The binder covers a surface formed by an exposed β-strand edge, the helix beside it and the neighbouring loops of ribosomal protein S27 from Methylocystaceae. It is a 77-residue minibinder that lays one of its own strands along that edge. All structures and outcomes here are predicted by a model, and none comes from an experiment.

Target sequence: MTPYSILILICSLSVSPSDCRPETAIDVVQGPKVASALQCGLMGQTTIAGVAIAPREGQEYMKIVCRRPA

Starting binder: SLEELLNDLKEAAKKAKYESFEKENGIRLKKLPQPPKYGKDYESFYLVIDPNGTKWIMVVIKEDDPNVPENYLFPIS

The two are predicted to dock like this:
Amino acid sequence: MTPYSILILICSLSVSPSDCRPETAIDVVQGPKVASALQCGLMGQTTIAGVAIAPREGQEYMKIVCRRPA
Amino acid sequence: SLEELLNDLKEAAKKAKYESFEKENGIRLKKLPQPPKYGKDYESFYLVIDPNGTKWIMVVIKEDDPNVPENYLFPIS
């Protein structure tokens, strides 16, 4: 039953996805726990829909990382 | 580059706006065509319209480890 954790990173378009990490991101949002990898993308997007911290069009993007805790 | 990818996907989304959408958990999804030059790093691309009406380009990443999926979302108006 251990859920996946969702980490949402907002990074500049000039930052490659491999360099988009919590320490380099413009913003970091902890998402809810979800039961499956499929739900990570959907719940990450739902989480962002209601918050004031959205990536700026043309300048930023959002990286949604799904991890299973050890 | 991500900027080139985003620009190409925005153009694809404009053309795709007259095609059918799938619904998933209150979110509308439409799969976009995948240009061959992006196929090595990316699995699939979607136009996403969230419940608030905000539009996004979603990029699904090809991962070596399917237990750590990643997605990128780019807001588009």
């Amino acid at each position: 039953m251990t859920p996946y954790s969702i980490l949402i990173l907002i990074c500049s378009l000039s930052v490659s996805p491999s360099d988009c990490r919590p320490e380099t991101a413009i913003d970091v949002v902890q998402g809810p726990k979800v039961a499956s990898a499929l739900q990570c993308g959907l719940m990450g997007q739902t989480t962002i829909a209601g918050v004031a911290i959205a990536p700026r069009e043309g300048q930023e993007y959002m990286k949604i990382v799904c991890r299973r805790p050890a | 580059s991500l900027e080139e990818l985003l620009n190409d996907l925005k153009e694809a989304a404009k053309k795709a706006k007259y095609e059918s959408f799938e619904k998933e958990n209150g979110i509308r999804l439409k799969k976009l065509p995948q240009p061959p030059k992006y196929g090595k790093d990316y699995e699939s691309f979607y136009l996403v319209i969230d419940p608030n009406g905000t539009k996004w380009i979603m990029v699904v990443i090809k991962e070596d480890d399917p237990n750590v999926p990643e997605n990128y979302l780019f807001p588009i108006s």

At the start, binder residues 69 to 75 form the pairing strand, with backbone hydrogen bonds to the target's Met62, Ile64 and Cys66. Each mutant is built from and compared with the reference, meaning the best design so far, which is initially the starting binder. Edits always name binder residues.

Ser77Asn is predicted to be harmless. The serine at the binder's C-terminus hydrogen-bonds through its backbone to the target's Glu57. Asparagine also bonds to that glutamate and rests against it, so one small polar residue appears to stand in for another. A tie leaves the reference unchanged.

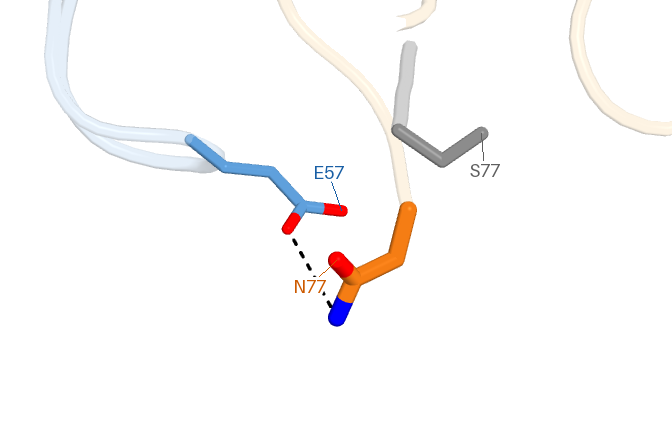
Ser77Asn beside target Glu57, with the old side chain in gray, the new one in orange and target residues in blue. Dashes in these pictures mark polar contacts in a single prediction; only those that persist from model to model count as bonds in the text.

Trp56Glu with Asn71Gln comes out behind in the prediction. In the reference, Trp56 lies against the target's Pro55 and Met62, and the Asn71 backbone pairs with target Ile64. The model cannot place the mutant reliably, so its contacts are unknown. Putting a charge against a nonpolar patch is a plausible cost, but the effects of the two edits cannot be separated.

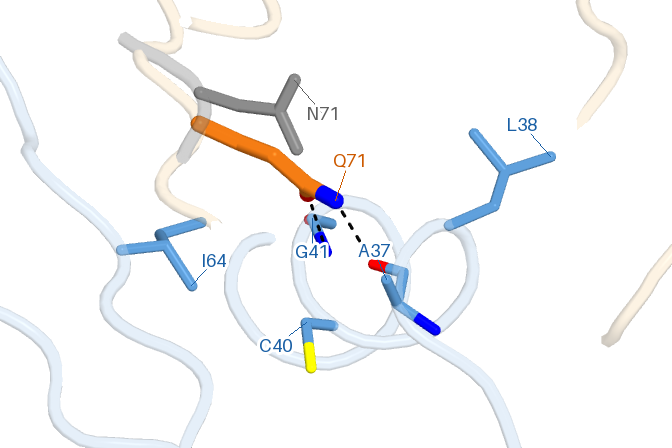
Asn71Gln with target Ala37, Leu38, Cys40, Gly41 and Ile64.

Combining Glu24Asp and Tyr72Pro leaves the prediction about level. The shorter loop residue at 24 almost loses touch with target Leu42. Proline at 72 keeps the tyrosine's contacts with target Pro17 and Tyr61 but drops Lys63, which binder Glu70 now leans on. Backbone bonds to target Ile64 and Cys66 disappear, in keeping with proline's poor fit in strands, and the contacts do not explain why this costs so little.

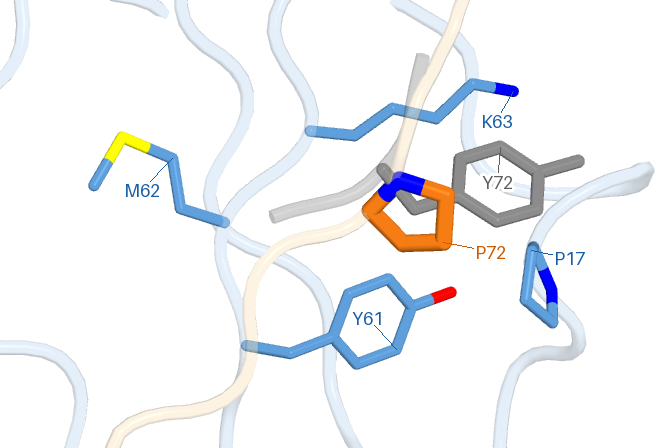
Tyr72Pro with target Pro17, Tyr61, Met62 and Lys63.

With Asn25Tyr, the binder is about as likely to bind, by the model. The loop asparagine only grazes target Leu42, whereas tyrosine lies across Gln39, Leu42 and Met43 on the target helix and hydrogen-bonds to Gln39. Other contacts form nearby, while binder Ser77 loses its bond to target Glu57. A broader footprint does not by itself improve a design.

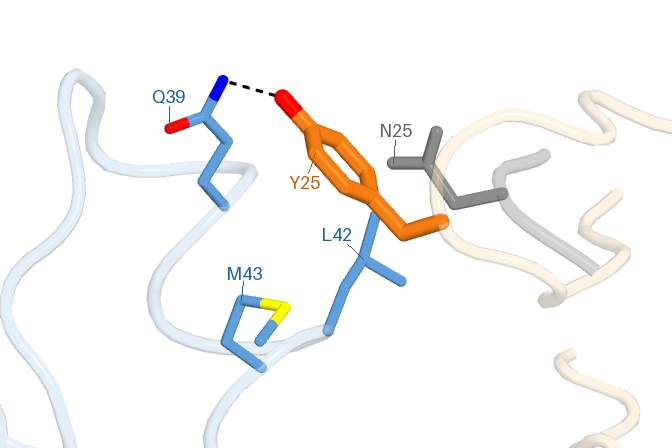
Asn25Tyr with target Gln39, Leu42 and Met43.

The model treats Leu2Ala as harmless. From the binder's first helix, alanine still reaches the leucine's partners, target Leu13, Pro17 and Tyr61. Binder Leu6 also comes into contact with Leu13, which may make up for the smaller side chain.

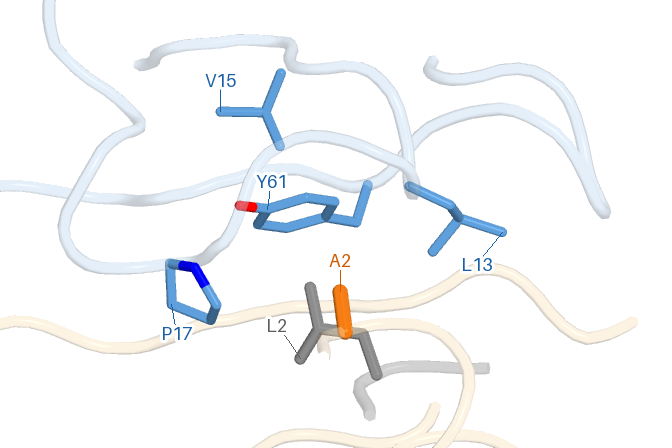
Leu2Ala with target Leu13, Val15, Pro17 and Tyr61.

Pro75Val comes out even with the reference. At the end of the pairing strand, proline meets target Pro55 and Glu57, while valine meets Tyr61 in a shifted pose. Binder Tyr72 picks up target Ala37 and Cys40, and binder Pro69 lets go of Ala37 and Cys66. These gains and losses may roughly cancel.

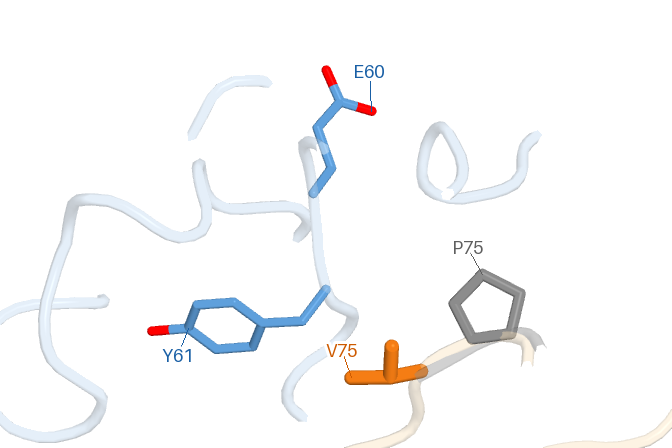
Pro75Val with target Glu60 and Tyr61, the old binder overlaid on the new pose.

Trp56Phe makes no appreciable difference to the prediction. Phenylalanine covers target Pro55 and Met62 as tryptophan does, which suggests that a smaller aromatic ring is enough for this nonpolar patch. The reference keeps tryptophan.

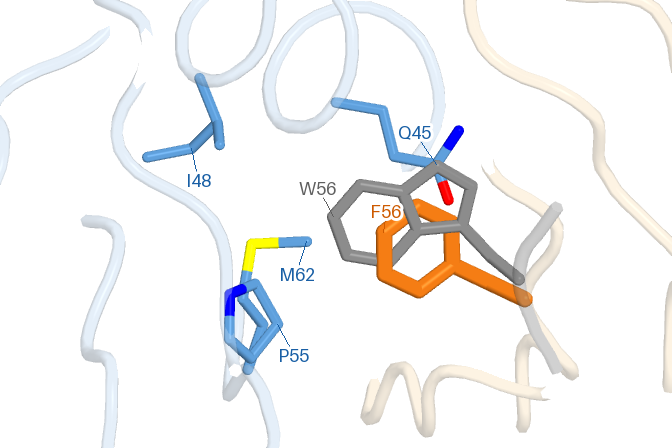
Trp56Phe with target Gln45, Ile48, Pro55 and Met62.

Phe74Tyr is predicted to be harmful. Either ring extends from the pairing strand to target Leu13 and Tyr61. The mutant gains contacts on the target helix, but binder Leu2 loses target Tyr61 and binder Ser77 loses its bond to Glu57. Both losses also occur in harmless mutants, so a likelier reason may be the cost of drawing the added hydroxyl out of water into a nonpolar site.

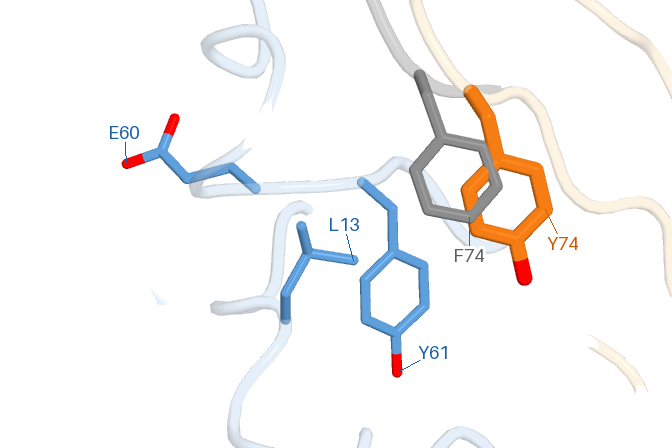
Phe74Tyr with target Leu13, Glu60 and Tyr61.

Ile76Val is neither ahead nor behind in the prediction. Both side chains merely brush target Glu57 from the binder's tail, so removing a methyl group probably changes little that the target meets.

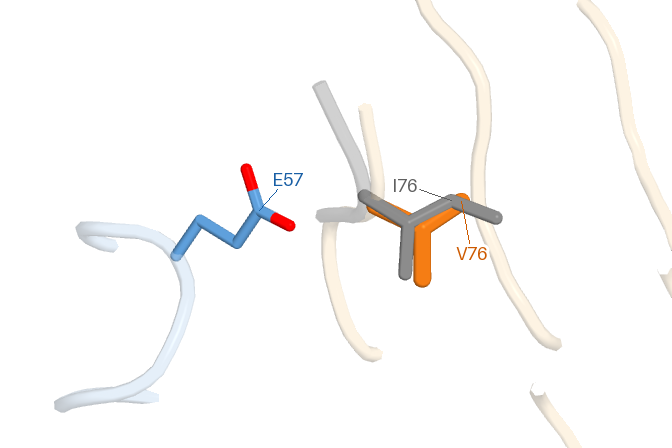
Ile76Val with target Glu57.

The mutant carrying Glu3Met and Asn67His is far less likely to bind, by the model. In the reference, Glu3 in the first helix touches target Leu13, and loop residue Asn67 just reaches target Tyr4 and Cys66. No dependable binding pose emerges for the mutant. Such modest original contacts do not account for so large a drop, and neither edit can be singled out.

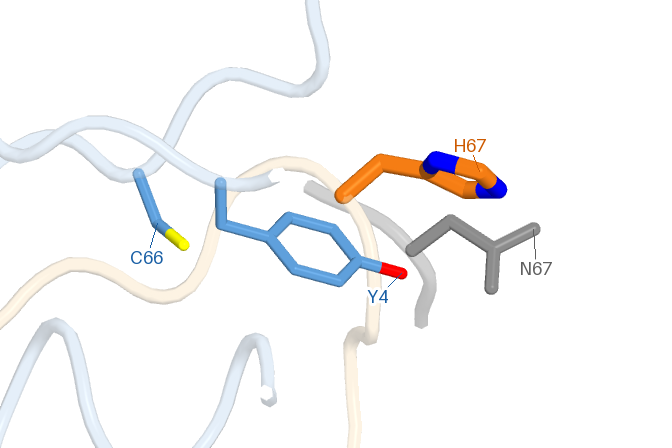
Asn67His with target Tyr4 and Cys66.

Tyr72Leu is predicted to be helpful, and this mutant becomes the reference. Leucine keeps the tyrosine's partners, target Pro17, Tyr61 and Lys63, and binder Glu70 settles against Lys63. That added contact also appears in neutral mutants, so it is unlikely to be the whole reason. Leucine may fit this site more neatly than tyrosine while preserving the strand pairing that proline seems to disturb.

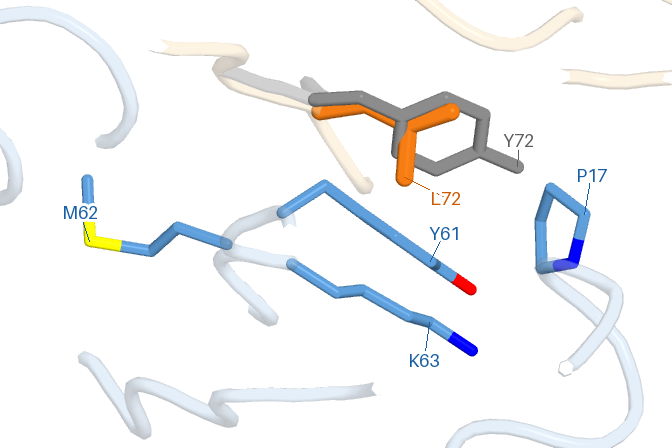
Tyr72Leu with target Pro17, Tyr61, Met62 and Lys63.

Together, Asn25Leu and Val48Thr come out ahead in the prediction, and both are carried forward. Where asparagine only skims target Leu42, leucine sits against Leu42 and Met43. Threonine, similar in shape to valine, turns a faint contact with target Gln45 into a hydrogen bond. Binder Glu22 and Met58 also close in on Leu42. Each edit suits the local chemistry of the target helix, nonpolar in one place and polar in the other, but the credit belongs to the pair.

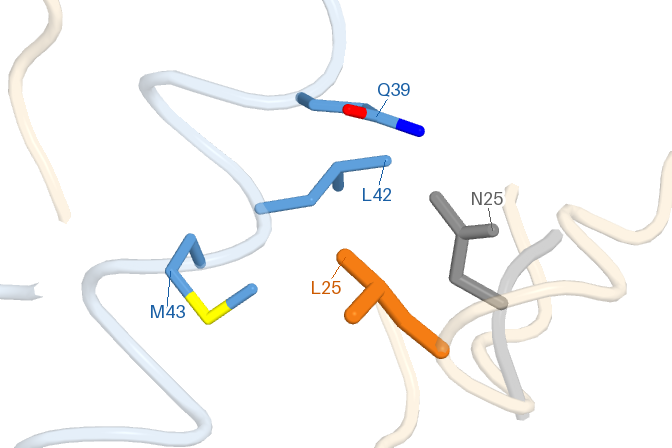
Asn25Leu with target Gln39, Leu42 and Met43.

Leu2Glu falls far behind in the prediction. Leucine nestles among target Leu13, Pro17 and Tyr61, whereas glutamate holds no consistent contact. Distant parts of the interface rearrange too, with some new contacts on the target helix and the loss of hydrogen bonds between binder Asn67 and target Arg68. Since alanine is tolerated here in an earlier reference, the likely problem is charge at a hydrophobic patch, more than the loss of leucine's bulk.

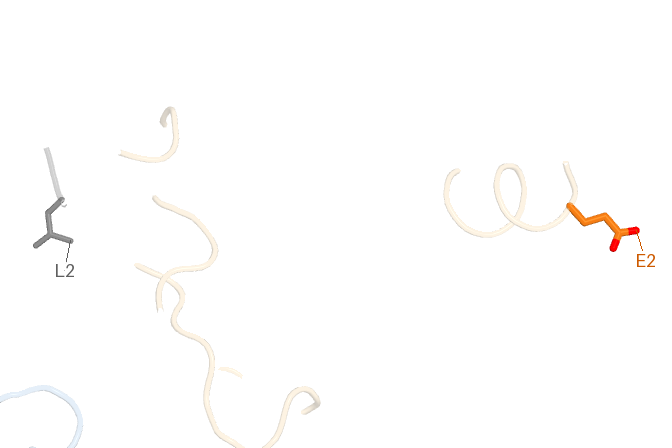
Leu2Glu, with the old binder overlaid on the new pose and no target residue near enough to draw.

Pairing Glu3Arg with Pro35Leu is predicted to be harmless, and neither edit is kept. In the current reference Glu3 has no stable partner on the target. Arginine reaches target Leu13 and hydrogen-bonds to the backbone of Gly58, perhaps too near the rim of the interface to matter. Loop position 35 makes no lasting target contact with either side chain.

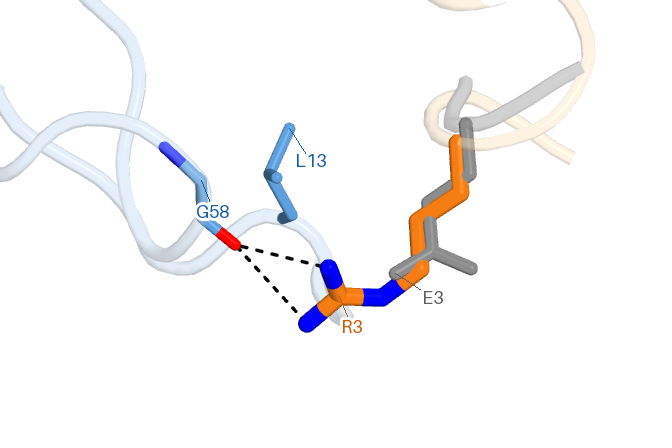
Glu3Arg with target Leu13 and Gly58.

Pro69Ala makes the binder more likely to bind, by the model, and enters the reference. At the start of the pairing strand, proline touches target Tyr4, Ala37 and Cys66. Alanine keeps the backbone bond to Cys66 and tucks against Ala37 and Cys40, while binder Leu73 gains target Gly41. The small side chain may let the strand sit closer to the target helix.

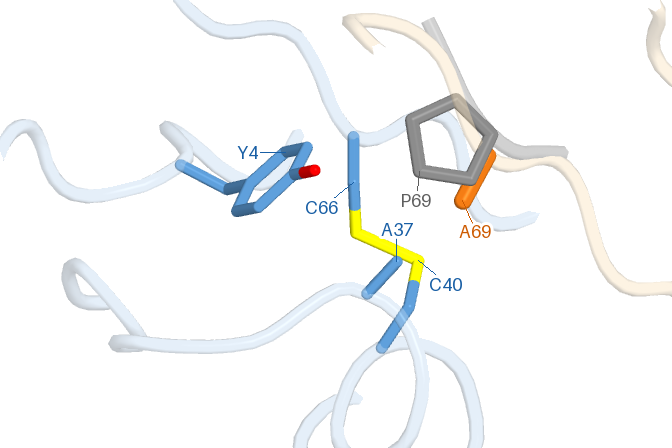
Pro69Ala with target Tyr4, Ala37, Cys40 and Cys66.

Ile27Trp plus Pro66Met is predicted to be harmful. Isoleucine at strand position 27 meets target Leu42 and Thr46, while tryptophan meets Leu42 and Gln45. Despite some new contacts, binder Thr48 loses its bond to Gln45, and binder Glu22 and Met58 lose Leu42. Loop position 66 keeps its backbone bond to target Tyr4. Crowding by the large ring is a reasonable guess, though removing proline could also loosen the loop.

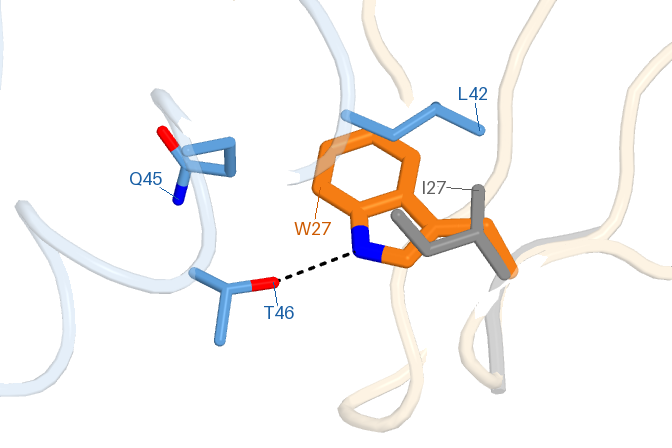
Ile27Trp with target Leu42, Gln45 and Thr46.

For Pro75Lys, the prediction hardly moves. Proline rests on target Pro55 and Glu57, whereas lysine only grazes those residues and Ala54. Taken with the valine result, this suggests that the proline's contacts contribute little.

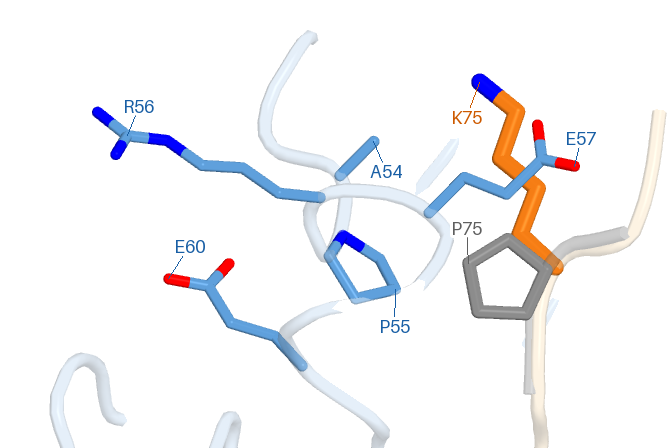
Pro75Lys with target Ala54, Pro55, Arg56, Glu57 and Glu60.

By the model, Met58Ile is less likely to bind. Methionine stretches from a binder strand to target Gly41 and Leu42, while isoleucine scarcely reaches Leu42 and Gln45. Although contacts appear elsewhere, binder Ala69 loses target Cys40 and binder Leu73 loses target Ile64. A long, flexible side chain probably fills the space over the glycine better than a short, branched one.

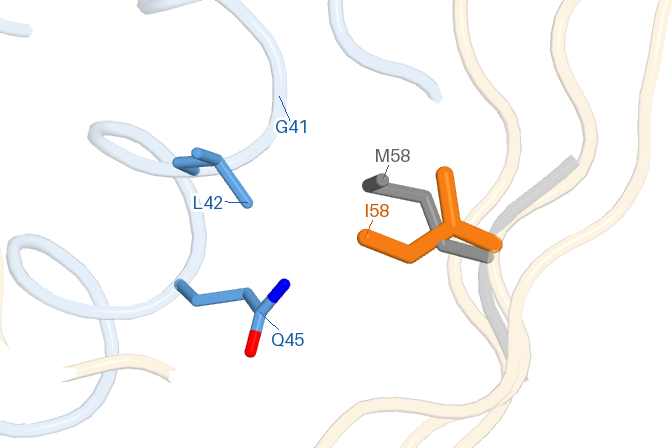
Met58Ile with target Gly41, Leu42 and Gln45.

The best design overall carries Asn25Leu, Val48Thr, Pro69Ala and Tyr72Leu. It comes out far ahead of the starting binder in the prediction, and its interface is modelled with confidence.

Final binder: SLEELLNDLKEAAKKAKYESFEKELGIRLKKLPQPPKYGKDYESFYLTIDPNGTKWIMVVIKEDDPNVAENLLFPIS

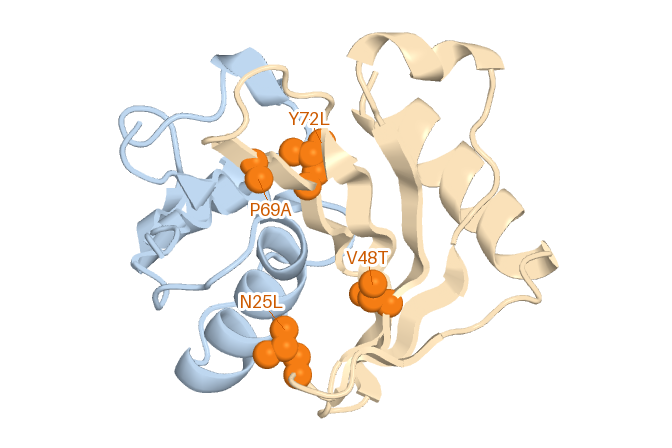
The whole final complex, with the target in pale blue, the binder in pale orange and side chains that differ from the start as orange spheres.

Against this target, the predictions favor a paired strand with hydrophobic contacts on both sides. Binder positions 69, 71 and 73 supply backbone bonds to target Cys66, Ile64 and Met62, and binder Glu70 adds a salt bridge to Lys63. On one side, the target patch of Leu13, Pro17 and Tyr61 is best served by leucine at binder position 72, phenylalanine at 74 and a nonpolar residue at 2, where leucine and alanine both do.

On the side facing the target helix, the favored design has a small alanine at 69, leucine at 73 and a flexible methionine at 58. Its Leu25 and Ile27 gather around target Leu42, and its Thr48 offers a hydroxyl to target Gln45, although the benefit at 25 and 48 is seen only jointly. An aromatic ring at binder position 56 covers target Pro55 and Met62. Positions 75 to 77 tolerate the substitutions tried.

The predictions argue against an acidic residue at 2, a ring hydroxyl at 74 and β-branched isoleucine at 58. Less certainly, because the evidence comes from double mutants, they also disfavor a charge at 56, a bulky ring at 27, and methionine at 3 combined with histidine at 67.